The target is a ParE-like toxin domain-containing protein from Marinomonas.

Target sequence: MTIQVKEHDAIPTHIQKKAWKEIYRLIANETRLRKWKALRCQRGMYRLRLNRNYRLVVAKESIRTGAYEIMKHSTFDKRFR

Starting nanobody, numbered sequentially rather than by an antibody scheme: QVQLVETGGGLVQPGGSLRLSCTASGYKIGAEIHNWVRQAPGKGLEWLSGIMGDDDSKYYVDSVKGRFTISRDNAKNTLYLQMNSLQPDDTAVYFCARQWGGGGYYNLLKYWGQGTQVTVSS

Backbone model:
């Protein structure tokens, strides 16, 4: 059971680190999924704004066992409209 | 050549304590993210704790919060897990793992040690 992050864009190091911190906070029960927003068109999918330019996405069932996806906001809009 | 070596396991009675060490070679642990995981007999890997590089933030699975403490000593290139209030359910092989720094797809690759056995029994 191992968590991975798939990068869809070139991601700056400080954003990669912020993503892993938020992942750890979620799997350690130090934050709640309600801080993340559910995607309207893809049920069970959640996203978090890492800043104005970057998004982190996960399926609810994958939070502890699967892949997160990290991308630019523009890439997110194309993939999850 | 990157290697991680876990030490400090052993047999302890319930309520006892152990400190595990993980010495890294071939790279410096200081700015990188590291984890402790364990595998109990007949079970899959369980993530226990992680430590962030730059800000030293520490995270724990609920079952070990308050009992286990992750830390590192950059001068010795060594990661630690202090384990207190040990119970029989903590019996497992314990591994330290280097998180792959450039992408999530590489987290699972060959940067695990051979593990150290912890047995909690009367």
């Amino acid at each position: 059971m191992t968590i991975q992050v798939k990068e869809h864009d070139a991601i700056p190091t400080h954003i990669q680190k912020k993503a892993w911190k938020e992942i750890y906070r979620l799997i350690a029960n130090e934050t709640r999924l309600r801080k993340w927003k559910a995607l309207r068109c893809q049920r069970g999918m959640y996203r978090l704004r890492l800043n104005r330019n970057y998004r982190l996405v996960v399926a609810k069932e994958s939070i502890r066992t699967g892949a997160y996806e990290i991308m630019k906001h523009s890439t997110f809009d194309k993939r999850f409209r | 050549q990157v290697q991680l070596v876990e030490t400090g396991g052993g047999l302890v009675q319930p309520g006892g304590s152990l400190r595990l060490s993980c010495t890294a070679s071939g790279y410096k642990i200081g700015a990188e993210i590291h984890n402790w995981v364990r595998q109990a007999p007949g079970k899959g890997l369980e993530w226990l704790s992680g430590i962030m590089g730059d800000d030293d933030s520490k995270y724990y699975v609920d079952s070990v919060k308050g009992r286990f403490t992750i830390s590192r000593d950059n001068a010795k290139n060594t990661l630690y897990l202090q384990m207190n209030s040990l119970q029989p359910d903590d019996t497992a092989v314990y591994f330290c793992a280097r998180q792959w720094g450039g992408g999530g797809y590489y987290n699972l690759l060959k940067y695990w040690g051979q593990g150290t056995q912890v047995t909690v029994s009367s």

Every structure and every effect on binding described here is a computational prediction, not a measurement.

## Trial 1: Positions 54, 58, 102 and 104

With the binder mutations Asp54 to Glu, Lys58 to Gly, Gly102 to Ile and Gly104 to Ser, predicted binding drops sharply. Asp54 starts with a salt bridge to target Lys17, while the other three make little or no contact. The variant cannot be placed reliably, so the cause is unclear. The starting design remains the baseline, the best design so far.

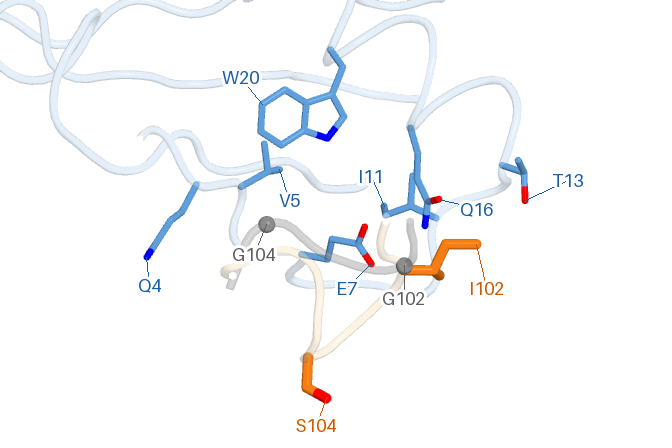
Gly104 to Ser and Gly102 to Ile, overlaid on the earlier pose near target Val5, Glu7 and Gln16, with old side chains gray, new ones orange and target residues blue. These views use one predicted model apiece and draw its polar contacts as dashes; the text counts only contacts that most of the models share.

## Trial 2: Positions 35 and 57

Asn35 to Thr with Ser57 to Asp is predicted to help binding. In CDR1, position 35 gives up a hydrogen bond to target Tyr24. In CDR2, Asp57 turns a glancing contact with target Lys21 into a salt bridge, and in CDR3, Trp100 gains contacts with target Thr13 and Gln16. The charge pair plausibly contributes, though neither mutation is tested alone. Both enter the baseline.

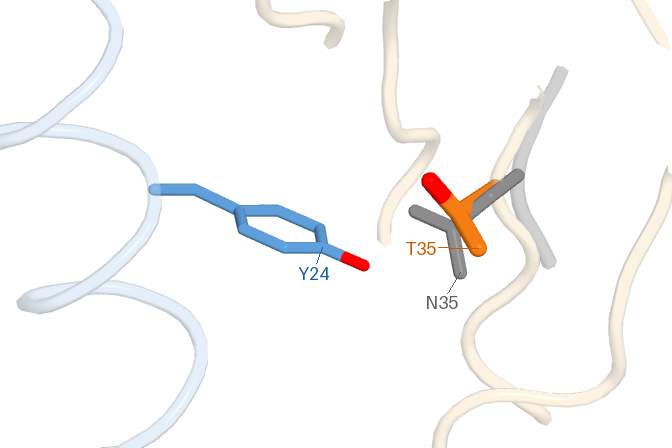
Asn35 to Thr beside target Tyr24.

## Trial 3: Positions 52 and 59

For Met52 to Trp with Tyr59 to Gln, modelled binding strength shrinks greatly. In the baseline's CDR2, Met52 rests on target Lys21 and Tyr24, and Tyr59 covers target Tyr24, Arg25, Ala28 and Glu30. No dependable pose emerges; added bulk at 52 or the lost ring at 59 may spoil the fit against the helix.

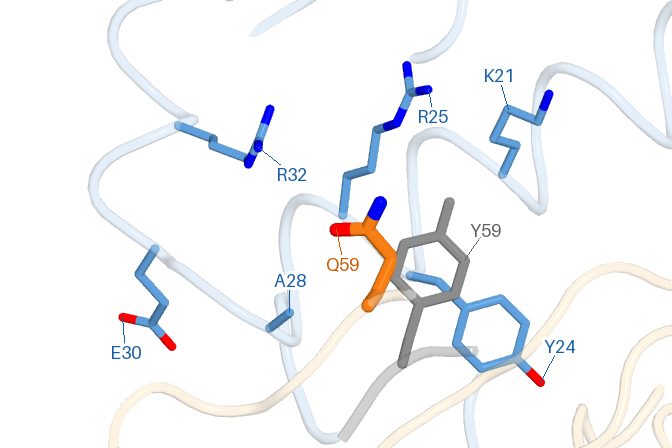
Tyr59 to Gln near target Tyr24, Arg25, Ala28 and Glu30.

## Trial 4: Positions 33, 99, 100 and 106

Ile33 to Leu, Gln99 to Gly, Trp100 to Gly and Tyr106 to Leu put computed binding far below the baseline. Both glycines lose packing against target Trp20, and positions 33 and 99 lose contact with target Tyr24. Leu106 gains a backbone hydrogen bond with target Val5 and reaches Trp20, apparently too little to compensate.

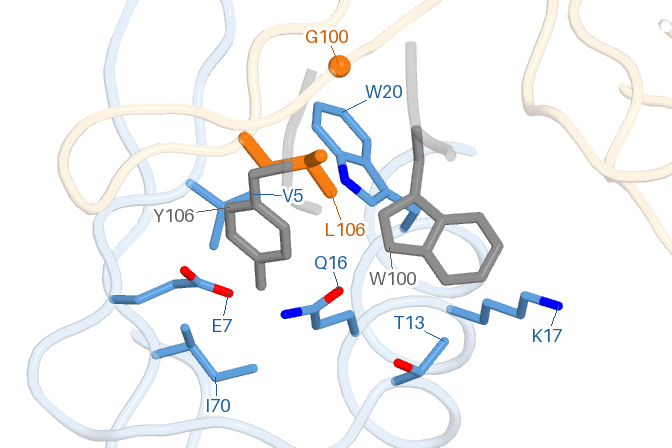
Tyr106 to Leu and Trp100 to Gly near target Val5, Gln16 and Trp20.

## Trial 5: Positions 54 and 106

The variant with Asp54 to Leu and Tyr106 to Trp is modelled as a weaker binder. Uncharged leucine cannot keep the salt bridge to target Lys17, and Trp106 only grazes target Ile3 and Gln4. Binder Trp100 also loses target Thr13 and Gln16. Either mutation could be responsible.

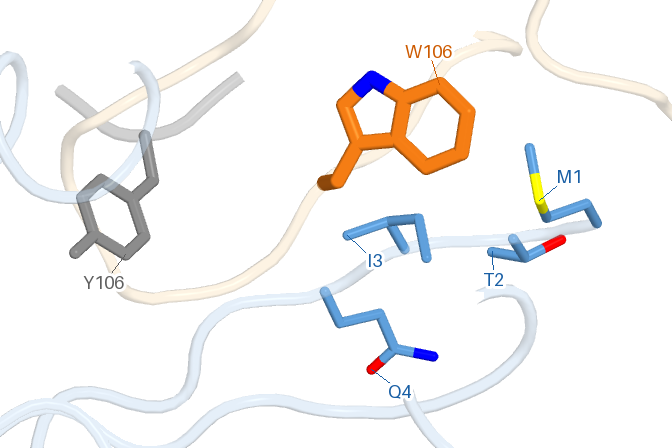
Tyr106 to Trp near target Ile3 and Gln4, with the old binder overlaid on the new pose.

## Trial 6: Positions 104 and 106

For Gly104 to Leu with Tyr106 to Trp, the prediction is a loss relative to the baseline. This time Trp106 nestles among target residues including Val5, Ile11, Trp20 and Ile70, and both mutated positions form backbone hydrogen bonds with the target strand. However, position 104 gives up bonds to target Thr13 and Gln16, and binder Ile33 leaves target Trp20. These losses may outweigh the extensive new packing.

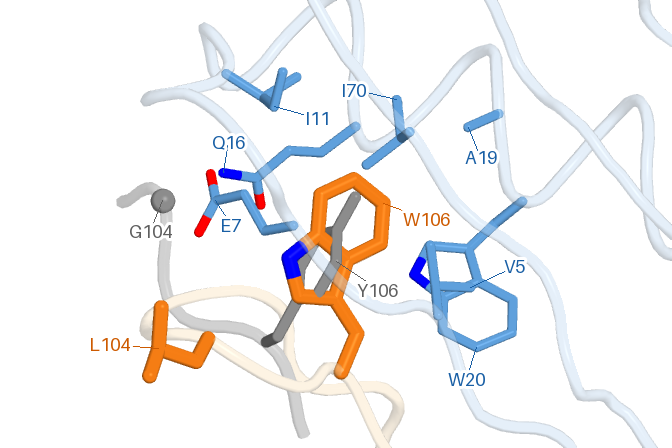
Tyr106 to Trp and Gly104 to Leu near target Val5, Glu7 and Trp20.

## Trial 7: Position 99

Given Gln99 to Gly alone, predicted binding falls steeply. The glutamine lies against target Trp20 and hydrogen-bonds to target Tyr24; without it, the model finds no convincing pose. Glycine removes that side chain and may also loosen CDR3. This mutation could explain much of the loss in trial 4.

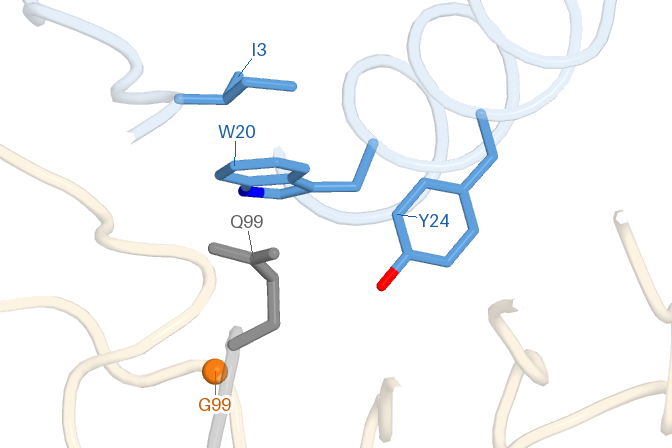
Gln99 to Gly near target Ile3, Trp20 and Tyr24.

## Trial 8: Position 106

Tyr106 to Leu, evaluated alone, helps predicted binding. Where tyrosine only brushes the target, leucine packs against its Val5, Glu7 and Gln16 and makes a backbone hydrogen bond to its Trp20. Binder Asn107 now engages target Gln4 and Val5, and binder Lys65 pairs with target Glu30. A compact hydrophobic side chain seems to seat CDR3 better than a large ring. Leu106 joins the baseline.

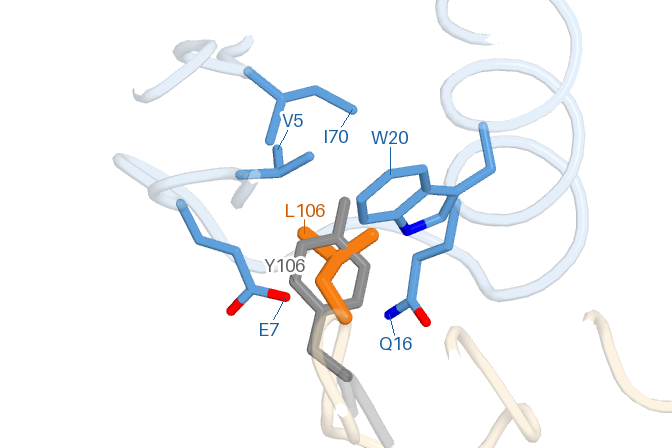
Tyr106 to Leu among target Val5, Glu7, Gln16 and Trp20.

## Trial 9: Position 107

With Asn107 to Thr, expected binding strength shrinks greatly. Asparagine's packing on target Gln4 and hydrogen bond to the target Val5 backbone give way to faint contacts. Binder Gly104 and Leu106 gain backbone bonds to the strand, but binder Trp100 loses target Thr13 and Gln16. In this sequence, the loop may struggle to satisfy strand and helix together.

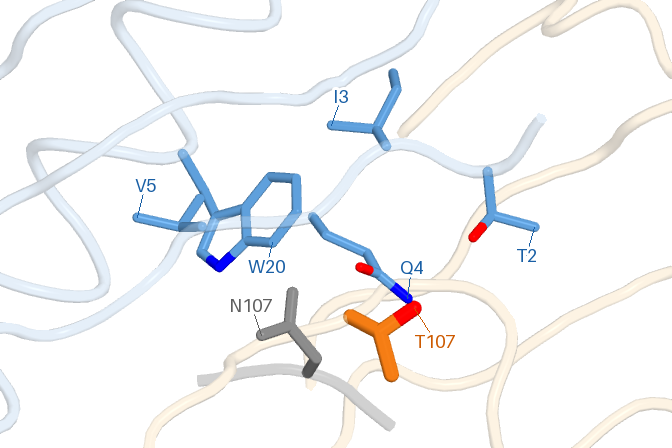
Asn107 to Thr near target Ile3, Gln4 and Val5.

## Trial 10: Positions 34, 52, 59 and 107

His34 to Ser, Met52 to Asp, Tyr59 to Asp and Asn107 to Tyr send computed binding far below the baseline. His34 has little contact to lose, but Met52 and Tyr59 cover target Tyr24, and Asn107 holds the target strand. Burying two carboxylates is probably costly, although the variant has no reliable pose to confirm this.

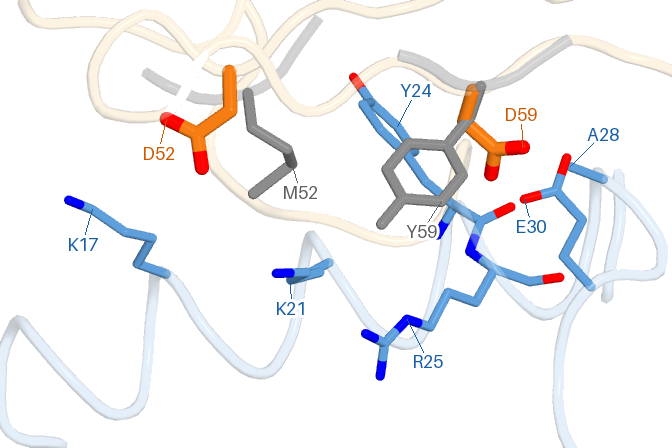
Tyr59 to Asp and Met52 to Asp, overlaid on the earlier pose near target Lys21, Tyr24 and Arg25.

## Trial 11: Positions 33, 99, 106 and 107

Combining Ile33 to Glu, Gln99 to Trp, Leu106 to Asn and Asn107 to Thr yields a much poorer predicted binder. The pose shifts: Glu33 forms a salt bridge with target Lys17, and Trp99 lies on target Gln16, Lys17 and Trp20, but both positions leave target Tyr24. Asn106 also packs less widely than leucine. The new charge pair appears not to repay the lost packing.

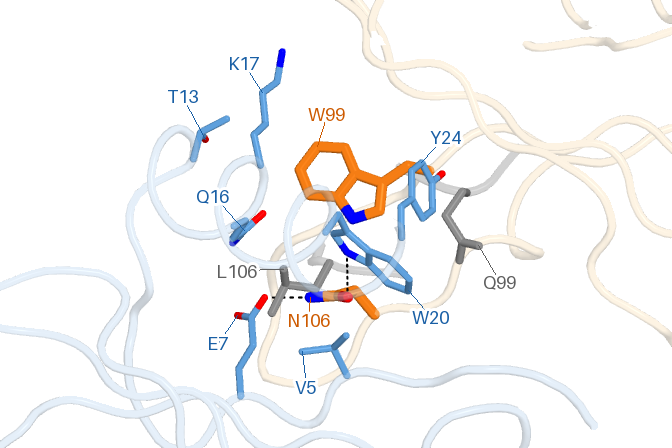
Leu106 to Asn and Gln99 to Trp near target Val5, Trp20 and Tyr24.

## Trial 12: Positions 33 and 109

For Ile33 to Leu with Leu109 to Phe, the computed result is a large loss. Leu33 keeps target Trp20 but loses Tyr24, while Phe109 still contacts target Thr2. Elsewhere, binder Trp100 leaves target Trp20 and binder Asn107 loses its bond to target Val5. The cost may come from these indirect changes.

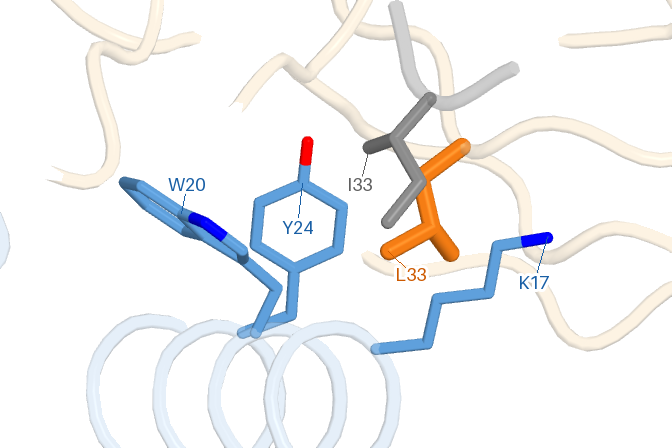
Ile33 to Leu near target Lys17, Trp20 and Tyr24.

## Trial 13: Positions 33, 59, 100 and 109

Given Ile33 to Trp, Tyr59 to Leu, Trp100 to His and Leu109 to His, predicted binding drops sharply. In the baseline, the first three lie against the target helix and Leu109 against target Thr2. With packing residues altered in every CDR and no trustworthy pose, no single cause can be assigned.

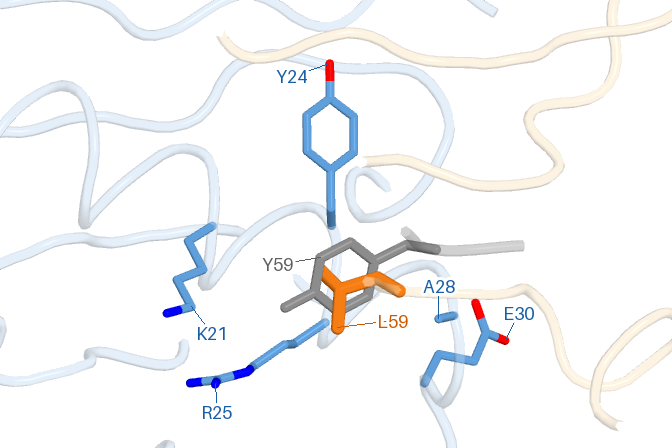
Tyr59 to Leu near target Lys21, Tyr24, Arg25 and Ala28.

## Trial 14: Positions 31, 54, 100 and 107

Ala31 to Asp, Asp54 to Gly, Trp100 to Gly and Asn107 to Thr together help modelled binding. Position 31 makes no lasting contact before or after. The glycines surrender the salt bridge to target Lys17 and the tryptophan's helix packing, and binder Gln99 loses its bond to target Tyr24. In return, Thr107 hydrogen-bonds to target Gln4, and binder Gly104 and His34 gain backbone bonds to target Glu7 and Tyr24, respectively.

Thr107 is harmful alone in trial 9, so context matters. Removing Trp100 may free the loop to follow the strand, though no variant isolates this. All four mutations enter the baseline.

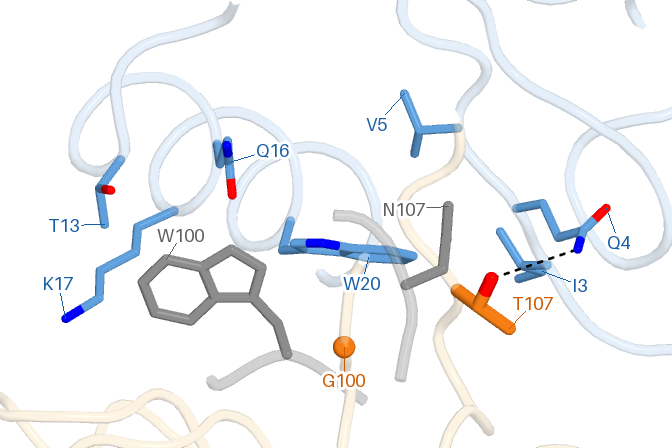
Asn107 to Thr and Trp100 to Gly near target Gln4, Gln16 and Trp20.

## Trial 15: Positions 33 and 105

With Ile33 to Leu and Tyr105 to Ile, predicted binding strength stays about level. Leu33 loses target Lys17 but, unlike in trials 4 and 12, keeps both Trp20 and Tyr24, which may explain the tolerance. Ile105 keeps target Gln4 and loses Lys6, while binder Thr35 gains a hydrogen bond to target Tyr24. The baseline is unchanged.

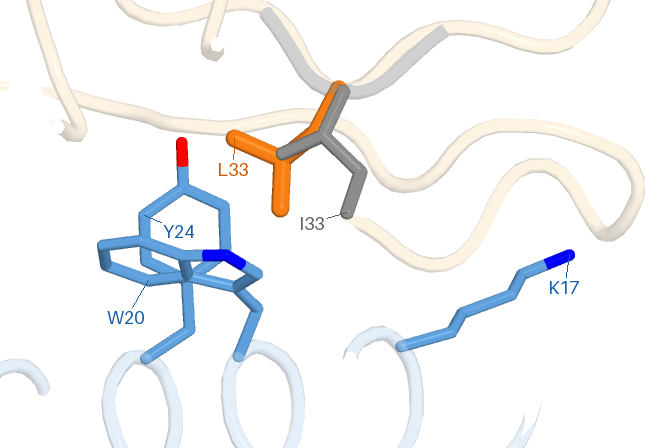
Ile33 to Leu beside target Lys17, Trp20 and Tyr24.

## Trial 16: Positions 59 and 108

Tyr59 to Phe with Leu108 to Val leaves expected binding far below the baseline. Phe59 preserves the ring's packing and adds target Lys21. The shorter Val108 still reaches target Trp20 and Tyr24 but loses both packing and a backbone bond with target Ile3, and binder Thr107 no longer packs against target Gln4. Weaker strand pairing is a likely cause, though the missing hydroxyl at 59 cannot be excluded.

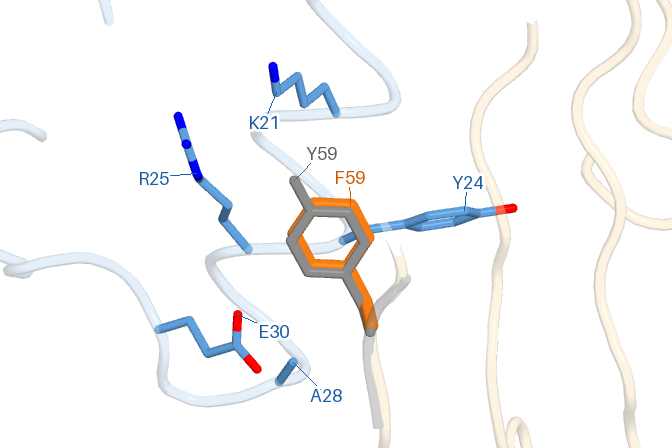
Tyr59 to Phe near target Lys21, Tyr24, Arg25 and Ala28.

## The final design

The best design comes from trial 14 and is predicted to bind far better than the start. It carries Ala31 to Asp, Asn35 to Thr, Asp54 to Gly, Ser57 to Asp, Trp100 to Gly, Tyr106 to Leu and Asn107 to Thr.

Final sequence: QVQLVETGGGLVQPGGSLRLSCTASGYKIGDEIHTWVRQAPGKGLEWLSGIMGGDDDKYYVDSVKGRFTISRDNAKNTLYLQMNSLQPDDTAVYFCARQGGGGGYLTLLKYWGQGTQVTVSS

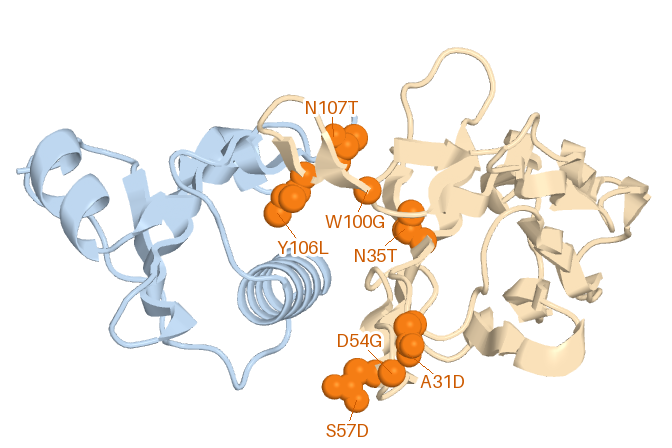
The final complex, with the target pale blue, the binder pale orange and side chains that differ from the start as orange spheres.

## What this target wants

The predictions favor a CDR3 that pairs with the target's N-terminal strand, with binder Gly104, Leu106 and Leu108 bonding backbone to backbone with target Glu7, Val5 and Ile3. Leucine suits 106 and appears to suit 108. Position 107 favors a small polar side chain, with the choice depending on the surrounding sequence.

On the helix, they favor covering target Trp20 and Tyr24 with binder Gln99 and the hydrophobic or aromatic Ile33, Trp47, Met52 and Tyr59. Around this patch, binder Asp55 and Asp57 pair with target Lys21, binder Asp62 with target Asn29, and binder Lys65 with target Glu30. Binder Trp100 and the salt bridge to target Lys17 are dispensable in the final context.

The predictions disfavor glycine at binder position 99. On the less certain evidence of combined mutations, they also argue against tryptophan at 106, a shorter side chain at 108, and replacing Met52 or Tyr59.